The target was a bacterial nicotinamidase, an enzyme that converts nicotinamide to nicotinic acid. Its site was a patch of loops offering exposed backbone, small nonpolar surfaces and several charged side chains to the binder, a nanobody. All structures and binding outcomes here were computed predictions, with nothing measured experimentally.

Target sequence: MDSLVIVDCQYDFIDGSLACSGSHEAVAYLINFINRHEMEVLYTSDWHSPANRSFKVNGGIWPIHCVAGEKGSALDRHFFADIIDVKNRPNEENIFHKGMDDIVEEYSAFHGINKKGIPLGTMVTDHVYVGGIASEYCVKETVFELLKAGHKVTLLVKGLGYVDYNGHLVAIDAMKKLGVEILE

Starting nanobody: EVQLVESGGRLVRTGGSLRLSCAASGRTFSDLHFGWFRQAPGKEREVVAAISSSSGITWHADFVKGRFTISRDNAKNTVYLQMNSLKPEDTAVYYCAAEYVGGGRDGTAYWGQGTQVTVSS

Here is the predicted structure of the unmutated complex.
Amino acid sequence: MDSLVIVDCQYDFIDGSLACSGSHEAVAYLINFINRHEMEVLYTSDWHSPANRSFKVNGGIWPIHCVAGEKGSALDRHFFADIIDVKNRPNEENIFHKGMDDIVEEYSAFHGINKKGIPLGTMVTDHVYVGGIASEYCVKETVFELLKAGHKVTLLVKGLGYVDYNGHLVAIDAMKKLGVEILE
Amino acid sequence: EVQLVESGGRLVRTGGSLRLSCAASGRTFSDLHFGWFRQAPGKEREVVAAISSSSGITWHADFVKGRFTISRDNAKNTVYLQMNSLKPEDTAVYYCAAEYVGGGRDGTAYWGQGTQVTVSS
């Protein structure tokens, strides 16, 4: 059985403060993919304090996003409602939080931790499917860490949201050149 | 557009207390994320405390934890910083800053002009 990592499908990246292109379509695609394939599904989430240095008010380049406990930090409700196999719906064991250290820019979800403190990178299978938001940031950096750890990675292109279309294409090409299988 | 006006900075003795206020206008107050920052002469500006938009989730820097408390009063469109057990090293210009959560990638942070806090021995 392979695993699927769903990167940061949170409201702030879908239609909130840092809304990304193609995010609604990506979420719909990922839910359909989950319902048609037997996989272990793992979710990642940006989980920031209000003082996170990624925010413009704190000197970063991003608007305020994914403040822990705010609506914008929540995973899209359709993952809770529309996934047929209940064990693959988001829960305390399969949600991995990242970006909790306010002074470190943490795009990759690989070292994200669940409620028990278990890192995502120790929970994935040998072959990992990846989708989510955004192709050129958190998705790309997570894929790079998975490859560095020796995993086979398949990227679900229709399951990607992105900040900038050209950056999205560049990110896909970079991952492809490193041996990532691209699933169109 | 957001306008921020700080007030309440003054001279206090070590061990004293002071409350800073930041009045905000120009956007729906509950959609504003706020921070208190301080800058001492010759030092970089540093975040002291922050409070999220409508949910009011707070954060305080370790160097003020237990002494300073950020709060907001949505009815008065005002953010406060209650400062207790003041030390000479708390001497700085204190700034209120805000970010409108609906501004997206093109949004910007807004800053007040600052209020001076001086703690004497």
């Amino acid at each position: 059985m392979d695993s699927l990592v769903i990167v940061d499908c949170q409201y702030d990246f879908i239609d909130g403060s840092l809304a990304c292109s193609g995010s609604h379509e990506a979420v719909a695609y990922l839910i359909n993919f989950i319902n048609r394939h037997e996989m272990e599904v793992l979710y990642t989430s940006d989980w920031h304090s209000p003082a996170n240095r990624s925010f413009k008010v704190n000197g970063g380049i991003w608007p305020i996003h994914c403040v822990a406990g705010e609506k914008g930090s929540a995973l899209d409700r359709h993952f809770f409602a529309d996934i047929i196999d209940v064990k693959n719906r988001p829960n305390e064991e399969n949600i991995f939080h990242k970006g909790m250290d306010d002074i470190v820019e943490e795009y990759s979800a690989f070292h994200g931790i669940n409620k028990k403190g278990i890192p995502l990178g120790t929970m994935v299978t040998d072959h990992v499917y990846v989708g989510g938001i955004a192709s050129e940031y958190c998705v790309k950096e997570t894929v790079f860490e998975l490859l560095k750890a020796g995993h086979k990675v398949t990227l679900l292109v229709k399951g990607l949201g992105y900040v900038d279309y050209n950056g999205h294409l560049v990110a896909i090409d970079a991952m492809k050149k490193l041996g990532v299988e691209i699933l169109e | 557009e957001v306008q921020l006006v700080e007030s309440g900075g003054r001279l206090v003795r070590t061990g004293g207390s002071l409350r800073l206020s930041c009045a905000a206008s120009g956007r729906t107050f509950s959609d504003l994320h706020f921070g208190w920052f301080r800058q001492a002469p010759g030092k970089e500006r540093e975040v002291v405390a922050a409070i999220s938009s409508s949910s009011g989730i707070t954060w305080h820097a370790d160097f003020v934890k237990g002494r300073f408390t950020i709060s907001r009063d949505n009815a008065k469109n005002t953010v406060y910083l209650q400062m207790n057990s003041l030390k000479p090293e708390d001497t700085a210009v204190y700034y209120c800053a805000a970010e409108y959560v609906g501004g997206g990638r093109d949004g910007t942070a807004y800053w007040g002009q600052g209020t001076q806090v001086t703690v004497s021995s």

Numbering is sequential along each chain and follows no antibody scheme. Residues belong to the nanobody unless labelled as the target's. Each mutant was built on the baseline, the best design so far, and compared with it.

## Mutant 1: V101T/D106R/A109I

In CDR3, V101 and D106 grazed target S17 and K56, respectively, while A109 rested against target V57. Together, the replacements were expected to reduce affinity sharply. No reliable complex emerged. Isoleucine may have crowded target V57, but its effect was not isolated.

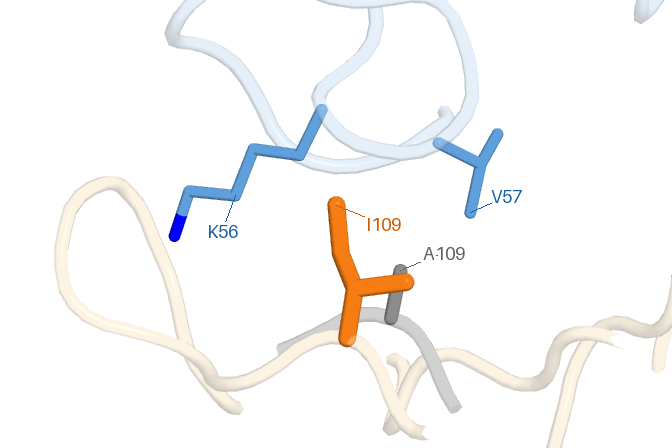
A109I beside target K56 and V57, with the old side chain gray, the new one orange and target residues blue. Here and below, any dashes link polar atoms that lie close in one sampled model; the text follows the consensus of the predictions, so the two can differ.

## Mutant 2: I57A

I57 in CDR2 lay against target G69 and E70. Predicted affinity fell steeply with alanine, and the nanobody could not be placed with confidence. A lone methyl group probably could not cover the surface that isoleucine had reached.

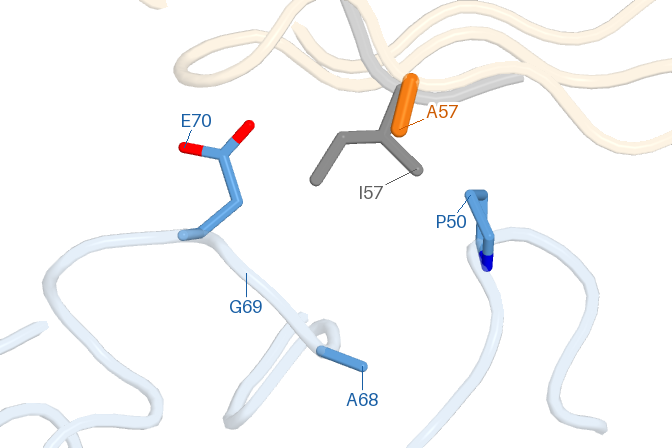
I57A laid onto the earlier pose, near target P50, G69 and E70.

## Mutant 3: E99V

E99 in CDR3 hydrogen-bonded to the backbone of target V57 and I64 and packed against the latter. Valine was expected to reduce affinity greatly. The binding geometry became uncertain, plausibly because a short, nonpolar side chain could not supply those hydrogen bonds.

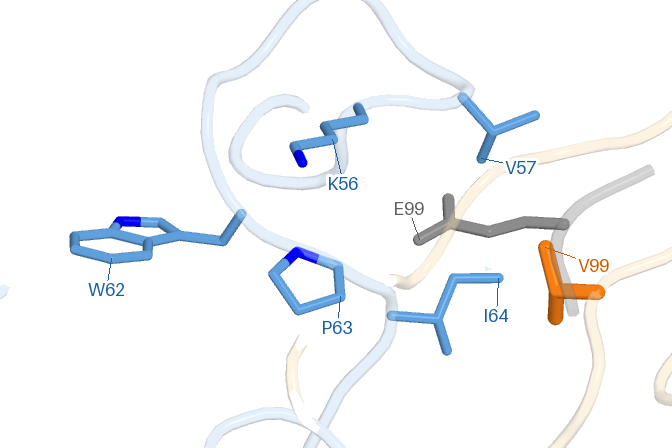
E99V near target V57, P63 and I64.

## Mutant 4: E99Q/R105A/G107D

Besides E99, with its bonds to the target backbone, this mutant replaced R105 and G107, whose own backbones bonded to target K56. R105 also touched target L18 and V163, hydrogen-bonding to the latter's backbone. A large reduction in affinity was predicted. With several contacts altered at once and no dependable structure, no single replacement could be blamed.

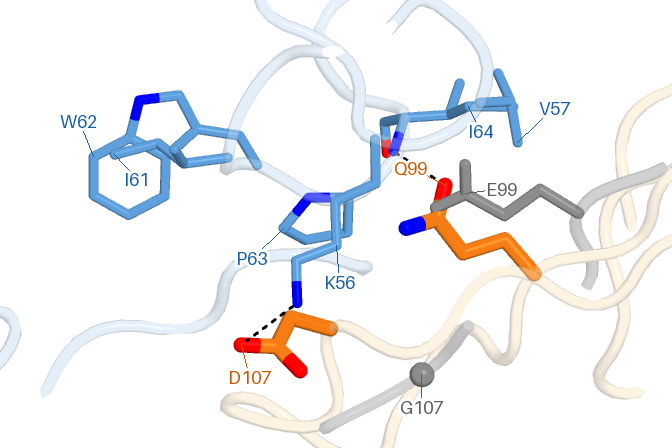
E99Q and G107D near target K56, V57 and I64.

## Mutant 5: I57H/V101S/R105I

I57 had covered target G69 and E70, V101 had brushed target S17, and R105 had engaged target L18, K56 and V163. This combination was expected to reduce affinity severely and gave no trustworthy pose. Lost packing at position 57 or lost reach at 105 could have contributed. The starting design remained the baseline.

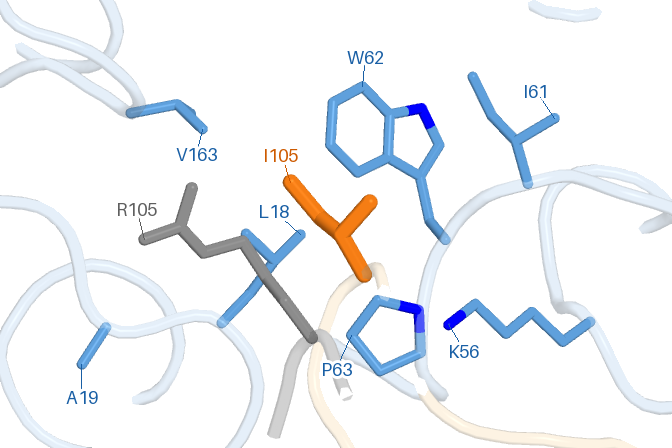
R105I near target L18, K56, P63 and V163.

## Mutant 6: S55K/W59R/G107Y

In CDR2, S55 hydrogen-bonded to target E70, and W59 lay across target S49, P50 and A51. In CDR3, the G107 backbone bonded to target K56. The replacements were expected to enhance affinity, and all three entered the baseline.

K55 kept a backbone bond to target E70, packed against it and bonded to the backbone of target G69. R59 preserved tryptophan's contacts and added a salt bridge to target D102, whereas Y107 only grazed target K56. Elsewhere, A50 met target A51, V101 met target I64, and the S54 backbone bonded to target E70. Positive charge in CDR2 probably suited its acidic neighbours, although this mutant alone could not apportion the credit.

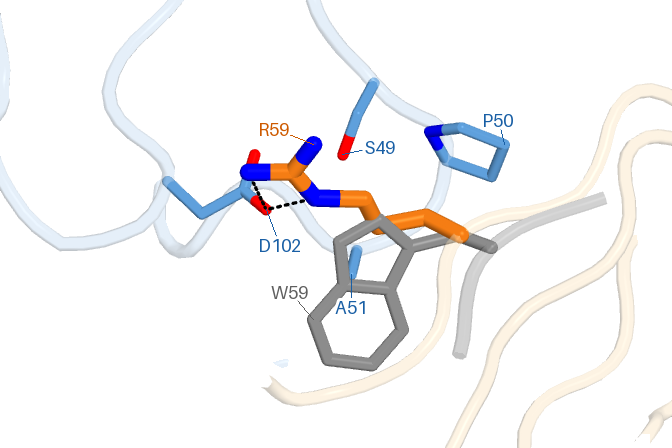
W59R with target S49, P50, A51 and D102.

## Mutant 7: I57Y

In the new baseline, I57 nestled against target P50, G69 and E70. Tyrosine brought a large predicted loss of affinity and no convincing complex. Since alanine had also fared badly, the position seemed to need a medium-sized side chain that filled the space without crowding it.

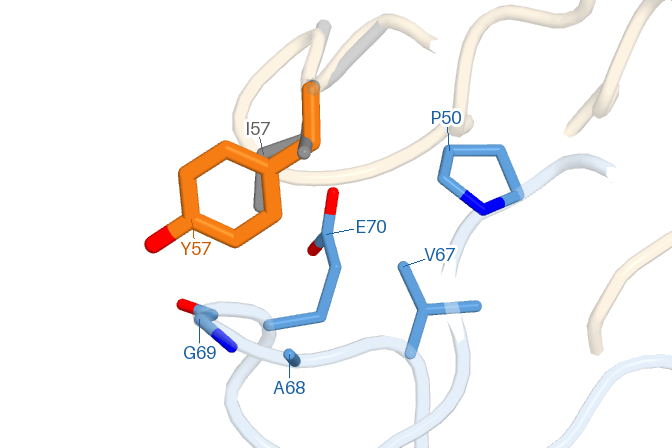
I57Y superimposed on the earlier pose, beside target P50, G69 and E70.

## Mutant 8: D106E

D106 in CDR3 had no persistent contact with the target. Lengthening it to glutamate was expected to reduce affinity. E106 found no steady partner either. G104 and R105 gained bonds to the backbone of target G16 and A19, respectively, but E99 lost its bond to target V57. The loop may have shifted, trading a valuable contact for less useful ones.

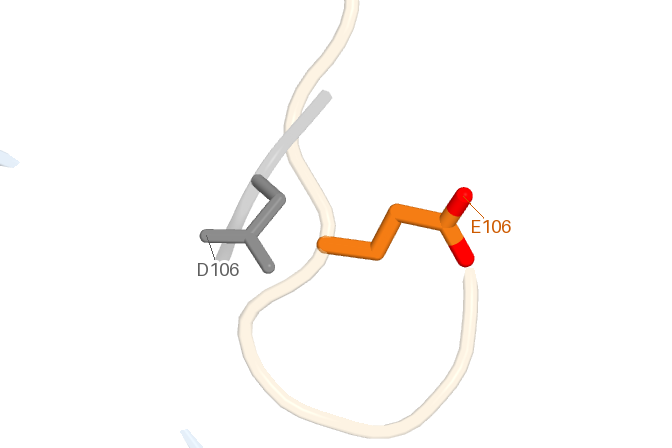
D106E with the old binder laid onto the new pose and no target residue close enough to draw.

## Mutant 9: G104R

G104 in CDR3 made only glancing contact with target S17. With arginine, predicted affinity was essentially unchanged, so the baseline kept glycine. R104 touched the same residue just as lightly, suggesting that its long side chain stayed mostly in solvent.

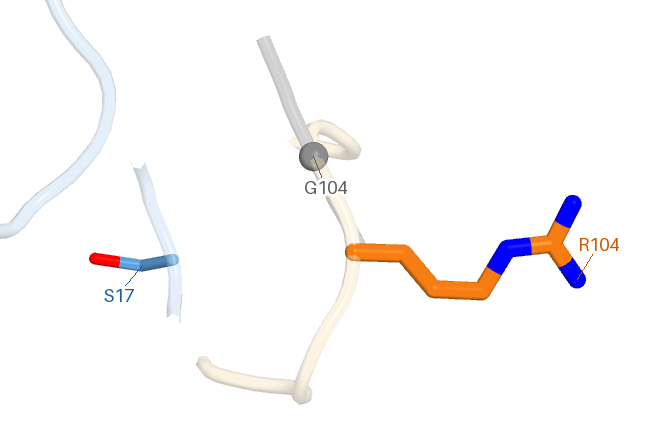
G104R beside target S17.

## Mutant 10: A109F

The methyl group of A109 sat against target V57. Phenylalanine was expected to reduce affinity drastically, and no reliable binding arrangement was found. Its ring was probably too large for this close approach, consistent with the crowding suspected for isoleucine.

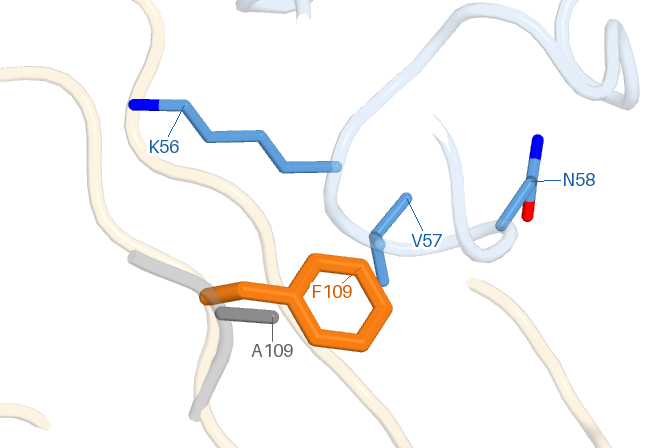
A109F laid onto the earlier pose, near target K56, V57 and N58.

## Mutant 11: T58E/R59V/G102L

T58 in CDR2 skimmed target P50, and G102 in CDR3 skimmed target S17. R59 spanned target S49 to A51 and paired with target D102. Expected affinity dropped far below the baseline, leaving the pose unresolved. Valine could not form the salt bridge, a likely cost, though the other replacements may also have mattered.

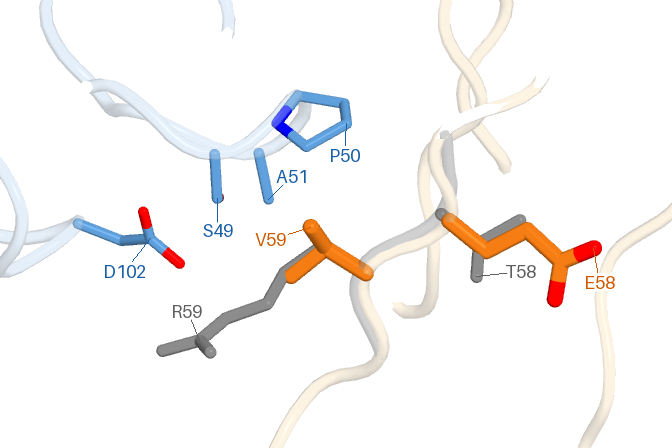
R59V and T58E placed on the earlier pose, with target S49, P50, A51 and D102.

## Mutant 12: R105G

Although well connected in the starting design, R105 had no steady target contact in this baseline. Removing its side chain was expected to reduce affinity. G105 lightly touched target G16 and S17, while S54, V101 and W111 gained contacts with target E70, S17 and V57, respectively. However, H33 in CDR1 and I57 both lost their hold on target P50. A more flexible CDR3 may have let the whole nanobody settle differently.

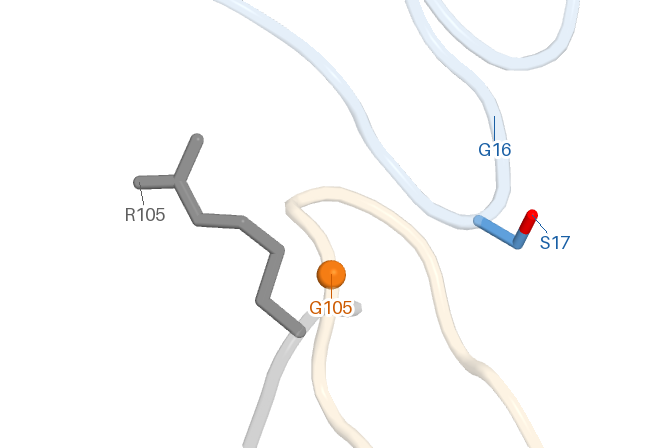
R105G near target G16 and S17, with the old binder laid onto the new pose.

## Mutant 13: Y107E

Y107 in CDR3 scarcely reached target K56. Glutamate was expected to enhance affinity greatly and was carried into the baseline. E107 restored the backbone hydrogen bond to target K56 that glycine had originally made. Shedding the ring may have let the loop settle, and negative charge may have suited the nearby lysine, although no salt bridge appeared. Aspartate had been tried here in mutant 4, but its accompanying replacements could have masked any benefit.

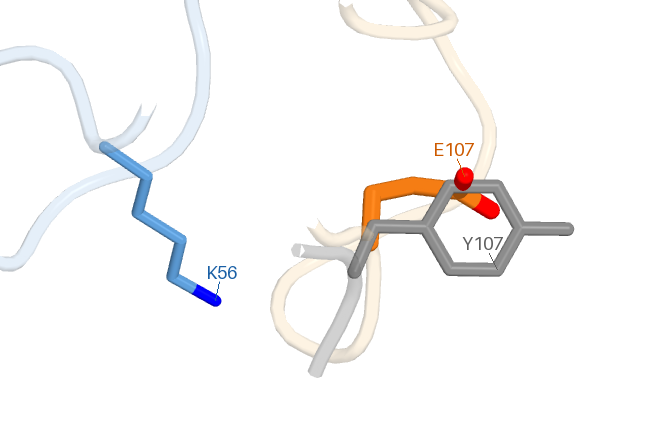
Y107E beside target K56.

## Mutant 14: A109W

A109 still rested on target V57. The prediction for tryptophan was a steep reduction in affinity, with no credible complex. As with phenylalanine, excess bulk was the likeliest explanation.

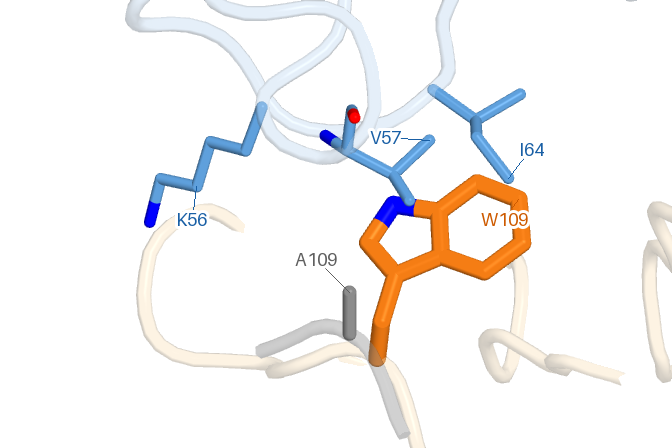
A109W near target K56, V57 and I64.

## Mutant 15: R59W

R59 lay along target S49, P50 and A51 and formed the salt bridge to target D102. Restoring the original tryptophan was expected to reduce affinity. W59 kept the local packing but offered target D102 only a hydrogen bond. F37, A50 and I57 also lost contacts with target N58, A51 and P50, respectively. This reversal isolated arginine's contribution and suggested that the charge pair helped seat the wider interface.

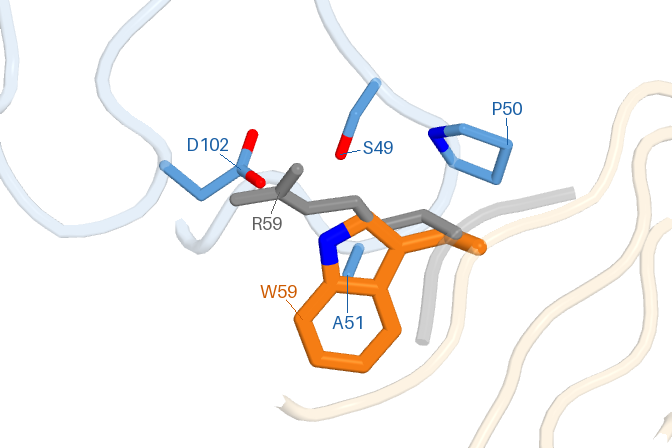
R59W with target S49, P50, A51 and D102.

## The resulting design

The best design was mutant 13, which differed from the start by S55K/W59R/G107E and had much higher predicted affinity.

Final nanobody: EVQLVESGGRLVRTGGSLRLSCAASGRTFSDLHFGWFRQAPGKEREVVAAISSSKGITRHADFVKGRFTISRDNAKNTVYLQMNSLKPEDTAVYYCAAEYVGGGRDETAYWGQGTQVTVSS

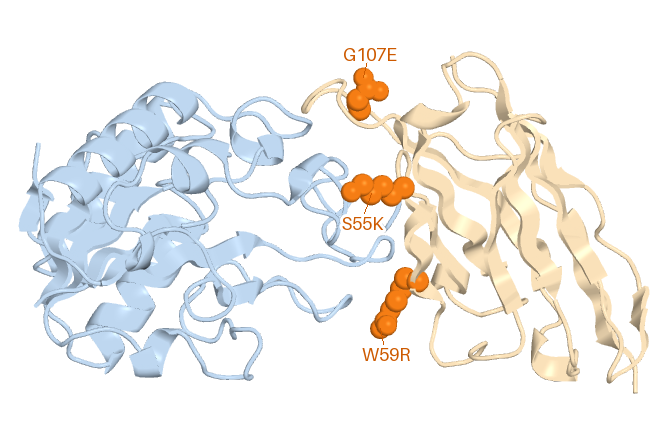
The final complex, with the target pale blue, the binder pale orange and side chains that differ from the start as orange spheres.

In CDR2, the predictions favored a medium-sized hydrophobic residue, I57, against target P50, G69 and E70, and a long, positive one, R59, reaching target D102. S52, S54 and K55 supplied hydrogen bonds around target E70, though lysine's own benefit was never isolated. H33 on target P50 and framework F37 on target V57 and N58 also formed part of the interface, but were never varied.

In CDR3, the predictions favored E99 for bonding to the target backbone, a small A109 against target V57, and glutamate over tyrosine at 107 beside target K56. They also favored keeping D106 and R105, the latter lying against target L18, P63 and V163 in the final model. The changes to avoid were bulk at 109, a much smaller or larger residue at 57, loss of hydrogen bonding at 99 and loss of positive charge at 59. Even loop residues without a steady target contact could carry a predicted cost when replaced.